# Mutating a minibinder against a HEAT repeat protein

The target is a HEAT repeat domain-containing protein from a Dehalococcoidia bacterium.

Target sequence: MKDIAELTKQLGEKDSGMRRSAAELLGSTADETVIDALIPVLKDENRFVRQEAVLALKKIGGSRAAEHLTQALNTEKNEFVRDFIKMALERLQSKESASS

Starting binder: MSRLQRKLARLAANEELARRAYDRAIRFYGDRFEGLDFDTFVWDLSVVAEDADVLRIYRKSPGYGALFDLVDDFAEEYLN

A model of the two together, with the target as the first chain:
């Protein structure tokens, strides 16, 4: 296991490629405990890192992921990243509606 | 997985082909790729190859849309 603690530390790396890689791997864990680590990544200075955090939260799922993606959509200015957030929310809201 | 996604995965896995695609993308569509470097390009191809929702979003982009239409037209033998 490349453990969650090591990946969370990698989210603070200076190199955006390393931050992007960490976000991707955290999302692949499908573990809701990583949501808290990914929330600040939604505000990363690099749009590709922000995009990866959106994809990671989509993979993890849950109402907490959807809530933070909704908040991110309110502040995100990059149209490409905004499209990723909208897509992720559509997938997550579809699942939540079926449950509720 | 679609035929396009398989072609993109092969492109991402072959550095020489990826460099030719990147050079072509920059040459013909560079103003639509917002300062894209090669490593980011290869990463994006691999993400698109794995997720059809991501592919759909990338195809909205004028640069990637044109590039993916070109790749979709290629017979797989063109990559050799």
């Amino acid at each position: 296991m490349k453990d969650i603690a090591e990946l969370t530390k990698q989210l603070g790396e200076k190199d955006s490629g390393m931050r992007r890689s960490a976000a991707e791997l955290l999302g692949s864990t499908a573990d809701e405990t990583v949501i808290d680590a990914l929330i600040p990544v939604l505000k990363d200075e690099n749009r590709f890192v922000r995009q990866e955090a959106v994809l990671a939260l989509k993979k993890i799922g849950g109402s907490r992921a959807a809530e933070h993606l909704t908040q991110a959509l309110n502040t995100e200015k990059n149209e490409f990243v905004r499209d990723f957030i909208k897509m992720a929310l559509e997938r997550l809201q579809s699942k939540e509606s079926a449950s509720s | 997985m679609s035929r396009l996604q398989r072609k993109l995965a092969r492109l991402a896995a072959n550095e020489e082909l990826a460099r030719r695609a990147y050079d072509r993308a920059i040459r013909f569509y560079g103003d639509r790729f917002e300062g894209l470097d090669f490593d980011t390009f290869v990463w994006d191809l691999s993400v698109v190859a794995e997720d059809a929702d991501v592919l759909r979003i990338y195809r909205k982009s004028p640069g990637y849309g044109a590039l993916f239409d070109l790749v979709d037209d290629f017979a797989e033998e063109y990559l050799n």

All structures and binding effects here are computed, not measured, and may be mistaken.

## E to Q at position 34, T to K at 40, D to E at 44, D to E at 51

Q: Do these binder mutations help or hurt?

A: They are predicted to hurt. The binder becomes less negative, but neither it nor the start docks convincingly, so contacts cannot explain why. The start remains the working design.

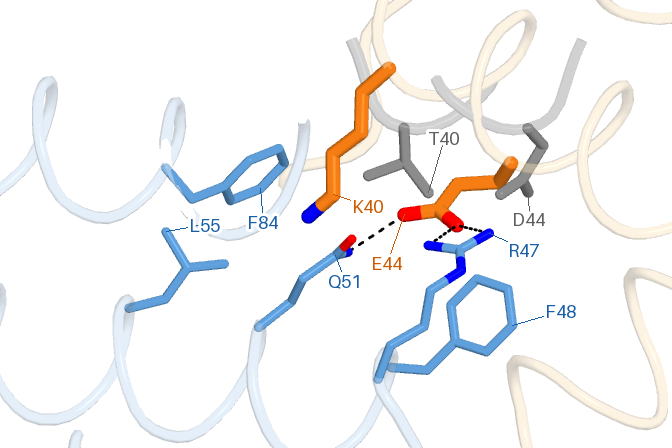
Binder mutations D to E at 44 and T to K at 40 (old side chains gray, overlaid on the new pose; new ones orange), with target R47, F48, Q51, L55 and F84 in blue. Dashes in these pictures mark polar contacts in a single prediction; the text goes by what most predictions agree on, which may be fewer bonds.

## L to V at position 36, D to E at 51, Y to E at 58, S to P at 61

Q: Does the binder bind better with these mutations?

A: No, worse, as modelled. It trades an aromatic ring for an acid and gains a loop proline, still without a reliable pose.

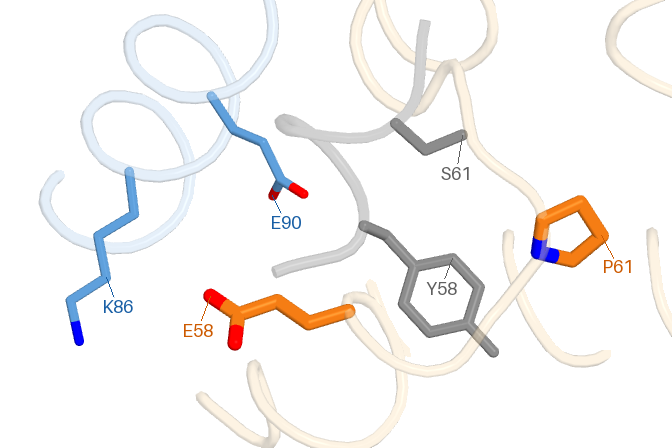
Y to E at 58 and S to P at 61, overlaid near target K86 and E90.

## E to D at position 34, T to L at 40, D to G at 53, V to L at 54

Q: In your view, is this variant a gain or a loss?

A: Seemingly a loss, going by the prediction. Two new leucines and a flexible glycine leave the docking uncertain.

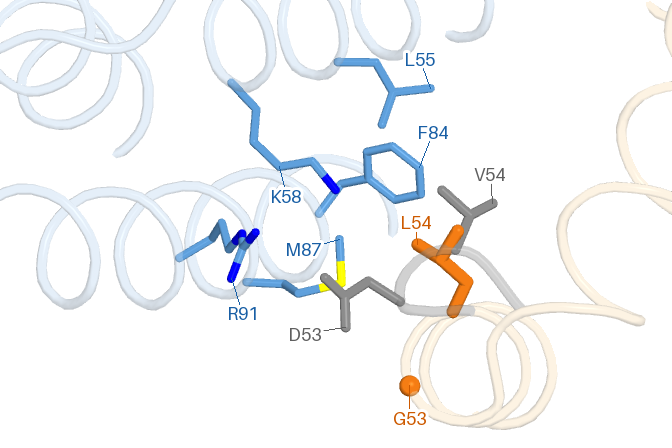
V to L at 54 and D to G at 53, with target L55, K58, F84, M87 and R91.

## E to L at position 34, T to S at 40, V to D at 47, D to G at 51

Q: Is this variant better, worse or the same as the working design?

A: Predicted to be worse. Two loop acids go and helix 3 gains one, with no dependable interface to interpret.

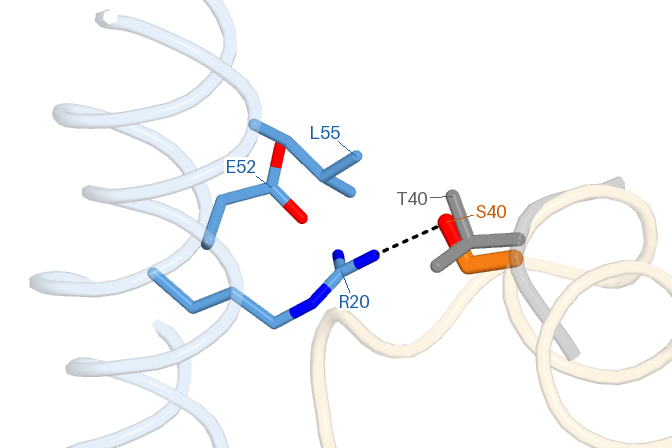
T to S at 40, overlaid near target R20, E52 and L55.

## D to S at position 44, D to E at 53, I to M at 57, K to Y at 60

Q: Does this set help or hurt?

A: It hurts predicted binding. The mutations mostly resurface helix 4, and the binder's placement stays unresolved.

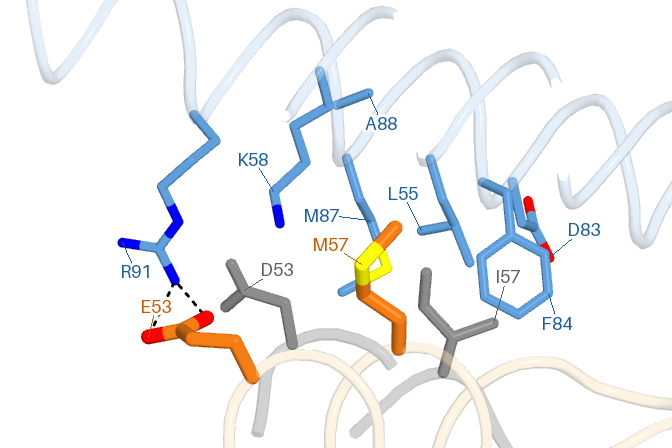
I to M at 57 and D to E at 53, with target K58, D83, F84, M87 and R91.

## E to R at position 34, W to D at 43, D to G at 53, I to L at 57

Q: Is binding better with these mutations?

A: No, it is expected to be worse. Helix 3 loses a large aromatic surface, though without a trustworthy pose the cause is unclear.

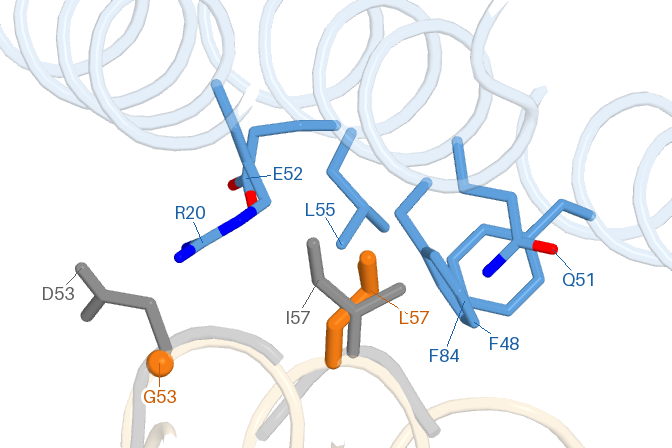
I to L at 57 and D to G at 53, overlaid near target R20, F48, E52, L55 and F84.

## E to L at position 34, L to S at 36, V to F at 47, D to A at 51

Q: Would you call this a gain or a loss?

A: A predicted loss. Two acids become nonpolar, but no clear docking emerges. The start is still the working design.

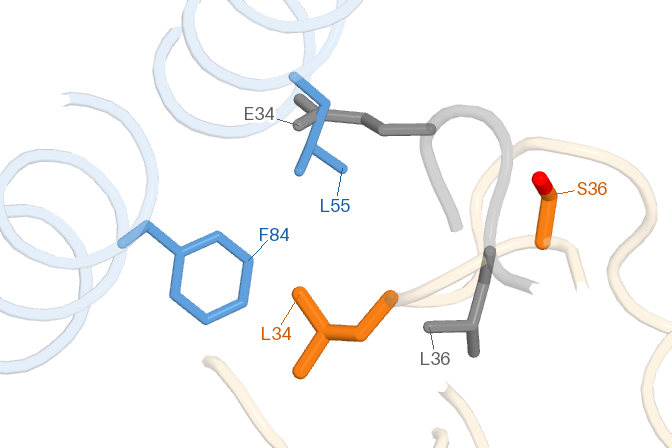
E to L at 34 and L to S at 36, overlaid near target L55 and F84.

## R to S at position 32, T to E at 40, D to L at 44, V to Y at 54

Q: Is this better, worse or the same for binding?

A: Far better, by prediction, and a credible pose appears. On binder helix 3, E40 hydrogen-bonds to target N46, and both E40 and L44 rest against target F48. On helix 4, Y54 hydrogen-bonds to target E52 and packs against L55 and F84. The binder's loop residue S32 makes no lasting contact.

Leucine probably suits a phenyl ring better than charged aspartate does, while tyrosine offers both a broad ring and a polar tip. No mutation is tested alone, and all four enter the working design.

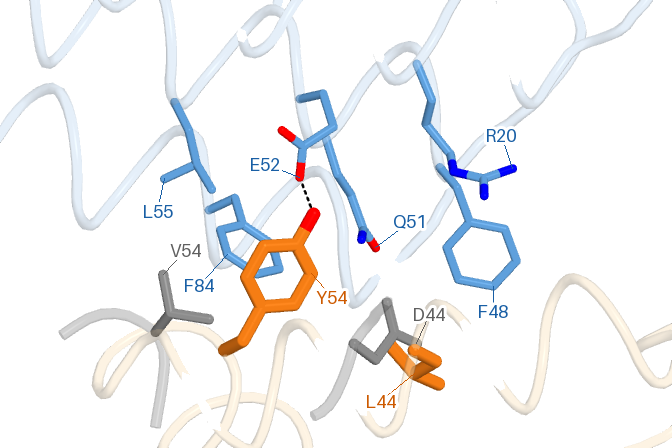
V to Y at 54 and D to L at 44, with target F48, E52, L55 and F84.

## D to V at position 53, Y to L at 54

Q: Does this pair help or hurt?

A: It hurts badly in the prediction, and the pose becomes unreliable. Binder D53 forms salt bridges with target K58 and R91 and touches M87. Valine cannot pair with those charges, and leucine lacks Y54's ring and hydroxyl. Either loss could be responsible.

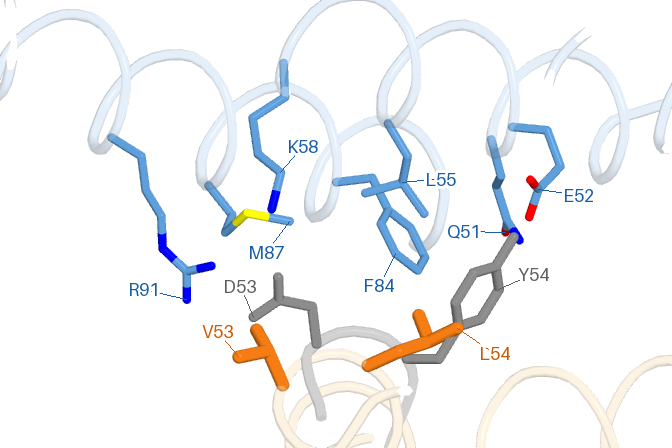
Y to L at 54 and D to V at 53, on the earlier pose with target E52, L55, K58, F84 and R91.

## L to K at position 44, D to Q at 51, D to I at 53, Y to N at 54

Q: Does the binder bind better this way?

A: No, far worse as computed, with no settled pose. The same acid and ring disappear, and lysine puts a charge where leucine meets target F48. Binder D51 only grazes target L55, so it may matter less.

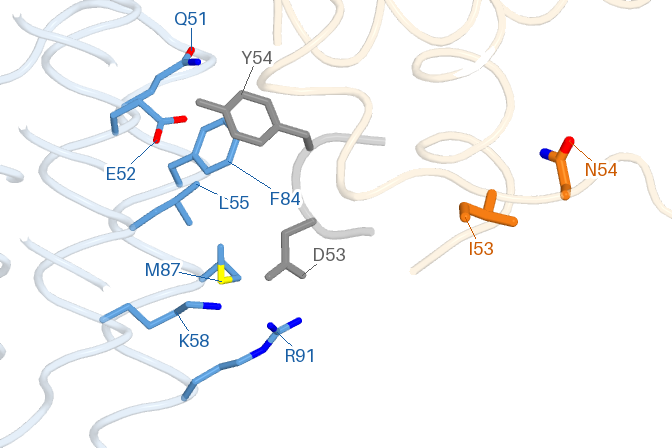
Y to N at 54 and D to I at 53, on the earlier pose with target E52, L55, K58, F84 and R91.

## S to D at position 32, E to D at 40, W to Y at 43, A to P at 52

Q: Is this a gain or a loss, in your view?

A: Seemingly a large loss in predicted binding, which the contacts explain poorly. Binder D40 keeps target N46 and F48 and adds a salt bridge to R20. Y43, like the tryptophan, lies against target R20 and F48, but hydrogen-bonds to E52 instead of packing there. Binder Y54 loses its own bond to E52.

Positions 32 and 52 of the binder make no consistent contact, though proline, lacking a backbone NH, might disturb helix 4.

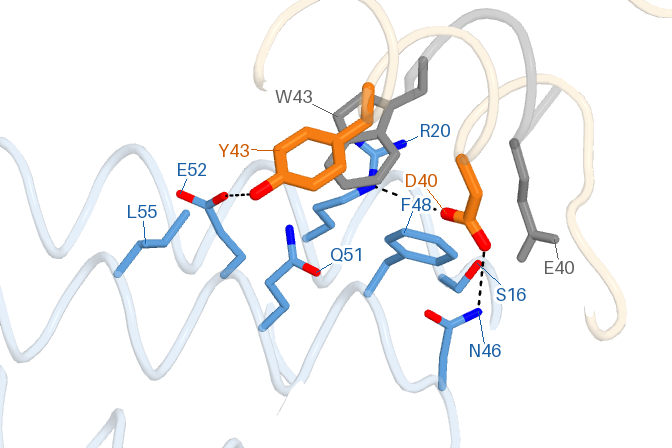
E to D at 40 and W to Y at 43, with target R20, N46, F48 and E52.

## D to S at position 39, V to R at 47, V to A at 48, D to E at 53

Q: Is this better, worse or the same as the working design?

A: Better, as modelled. Two previously idle binder positions engage: S39 hydrogen-bonds to target R20, including through the backbone, and R47 forms a salt bridge with target E52. Binder A48 stays out of contact, while E53 keeps target R91 and M87 but drops K58.

Elsewhere, binder W43 shifts from target F48 to E24 and hydrogen-bonds to E52, which Y54 releases. Binder F33 gains a backbone hydrogen bond to the target's own R47. The new polar pairings plausibly outweigh the losses, and this becomes the working design.

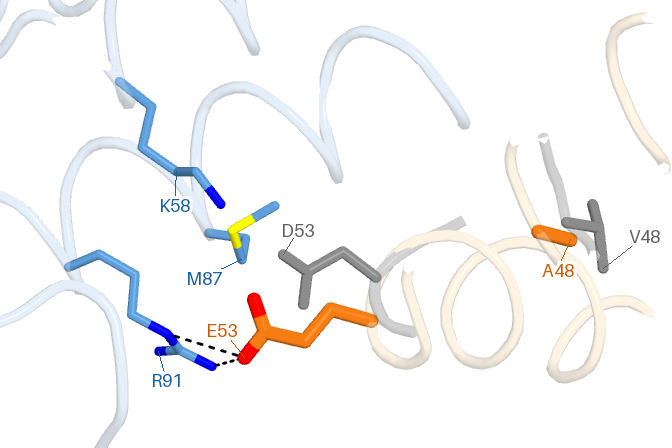
D to E at 53 and V to A at 48, with target K58, M87 and R91.

## Y to F at position 29, R to K at 59

Q: Do these mutations help or hurt?

A: Neither, by prediction. Both are conservative and make no steady contact before or after. Target R47 swaps its hydrogen-bond partner from binder F33 to Y58. The working design is unchanged.

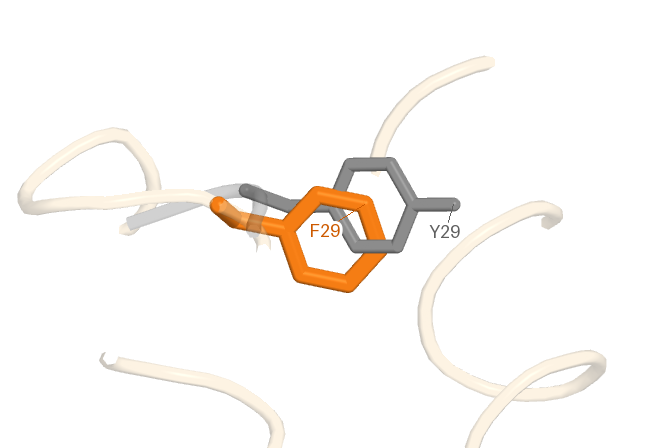
Y to F at 29, with no target residue close enough to draw.

## E to K at position 34, R to A at 47

Q: Is binding better with this pair?

A: No, it is predicted to be far worse, and the docking turns uncertain. Binder E34 only brushes target R47 and N78, so losing the salt bridge from binder R47 to target E52 seems the likelier cause, though the charge reversal may contribute.

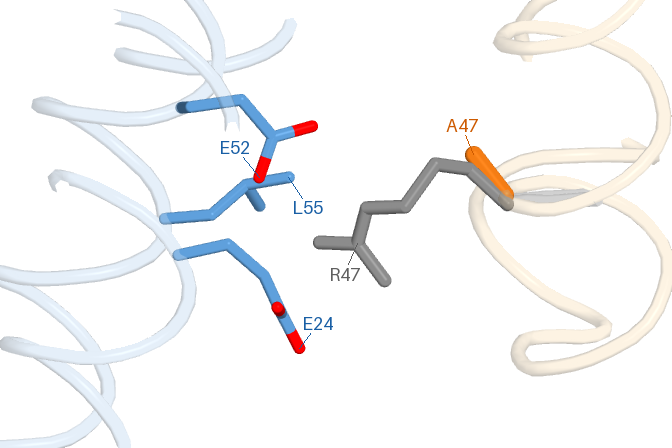
R to A at 47, on the earlier pose with target E24, E52 and L55.

## L to W at position 44, I to L at 57

Q: Would you judge this a gain or a loss?

A: A large computed loss, leaving no convincing pose. Binder L44 now only skims target F48, while I57 nestles against target D83, F84 and M87. Tryptophan may be too bulky, or leucine's different branching may spoil the fit.

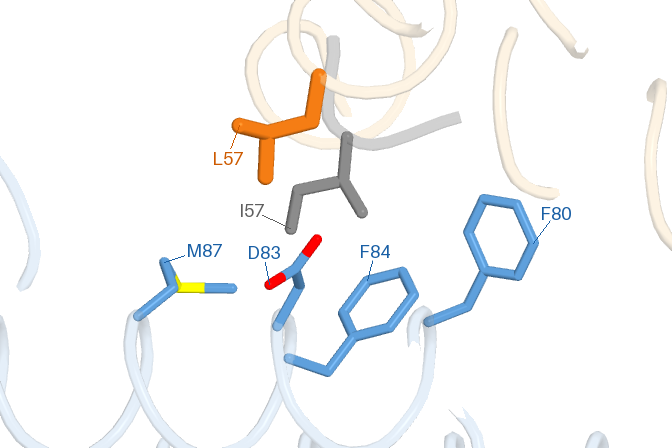
I to L at 57, on the earlier pose with target F80, D83, F84 and M87.

## Y to F at position 29, G to V at 63

Q: Is this variant better, worse or the same?

A: Predicted to be better, though neither position steadily touches the target. Binder E53 gains a salt bridge to target K58, and target R47 again switches from binder F33 to Y58. That switch and F29 both appeared earlier without benefit, hinting that valine helps, perhaps by making helix 5 less flexible. Both mutations join the working design.

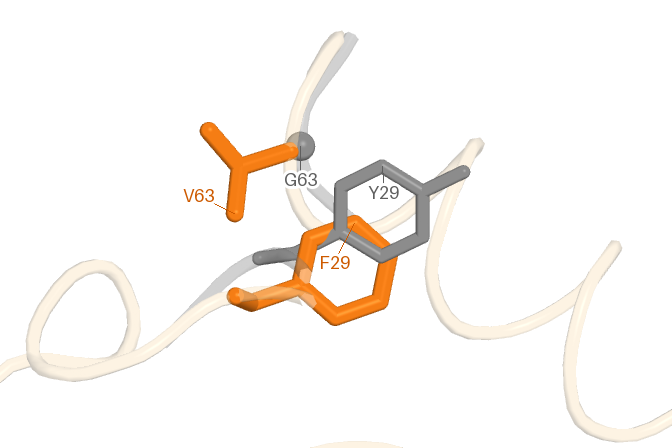
Y to F at 29 and G to V at 63, with no target residue close enough to draw.

## E to R at position 40, R to H at 47

Q: Does this combination help or hurt?

A: It hurts predicted binding greatly, and no reliable pose remains. Arginine replaces the acid that meets target N46 and F48, and might repel nearby R20. Histidine, shorter and mostly neutral, is unlikely to keep the salt bridge to target E52.

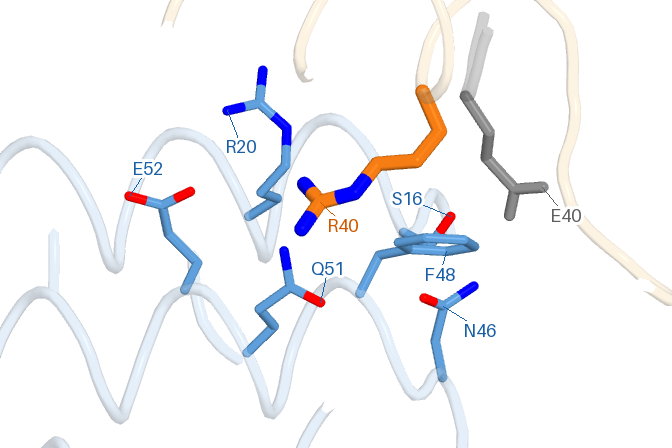
E to R at 40, on the earlier pose with target R20, N46, F48 and E52.

## What this target wants

The best design overall is the working design completed by F29 and V63, predicted to bind far better than the start.

Final sequence: MSRLQRKLARLAANEELARRAYDRAIRFFGDSFEGLDFSEFVWLLSRAAEDAEYLRIYRKSPVYGALFDLVDDFAEEYLN

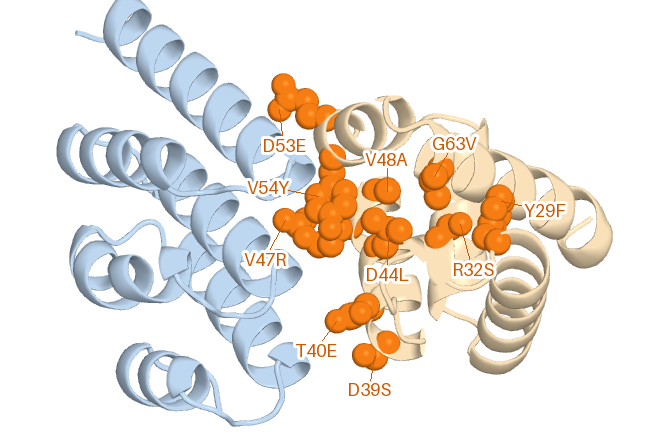
The final complex, with the target pale blue, the binder pale orange and side chains that differ from the start as orange spheres.

The predictions favor nonpolar packing flanked by complementary charges. On binder helix 3, that means a small hydrogen-bonding residue at 39 for target R20, glutamate at 40 for N46 and F48, tryptophan at 43 across R20, E24 and E52, and a long positive side chain at 47 for E52.

On helix 4, they favor an acid at 53 for target K58 and R91, tyrosines at 54 and 58 that hydrogen-bond to Q51 and together cover L55, F80 and F84, and isoleucine at 57 against F84 and M87. Binder L36 adds packing against target F48, as S61 and Y64 do against F80.

They disfavor variants that remove the charge at binder position 47 or 53, reverse it at 40, lose the ring at 54, put proline at 52, or enlarge 44 while reshaping 57. Since every variant combines mutations, each single-position lesson remains an inference.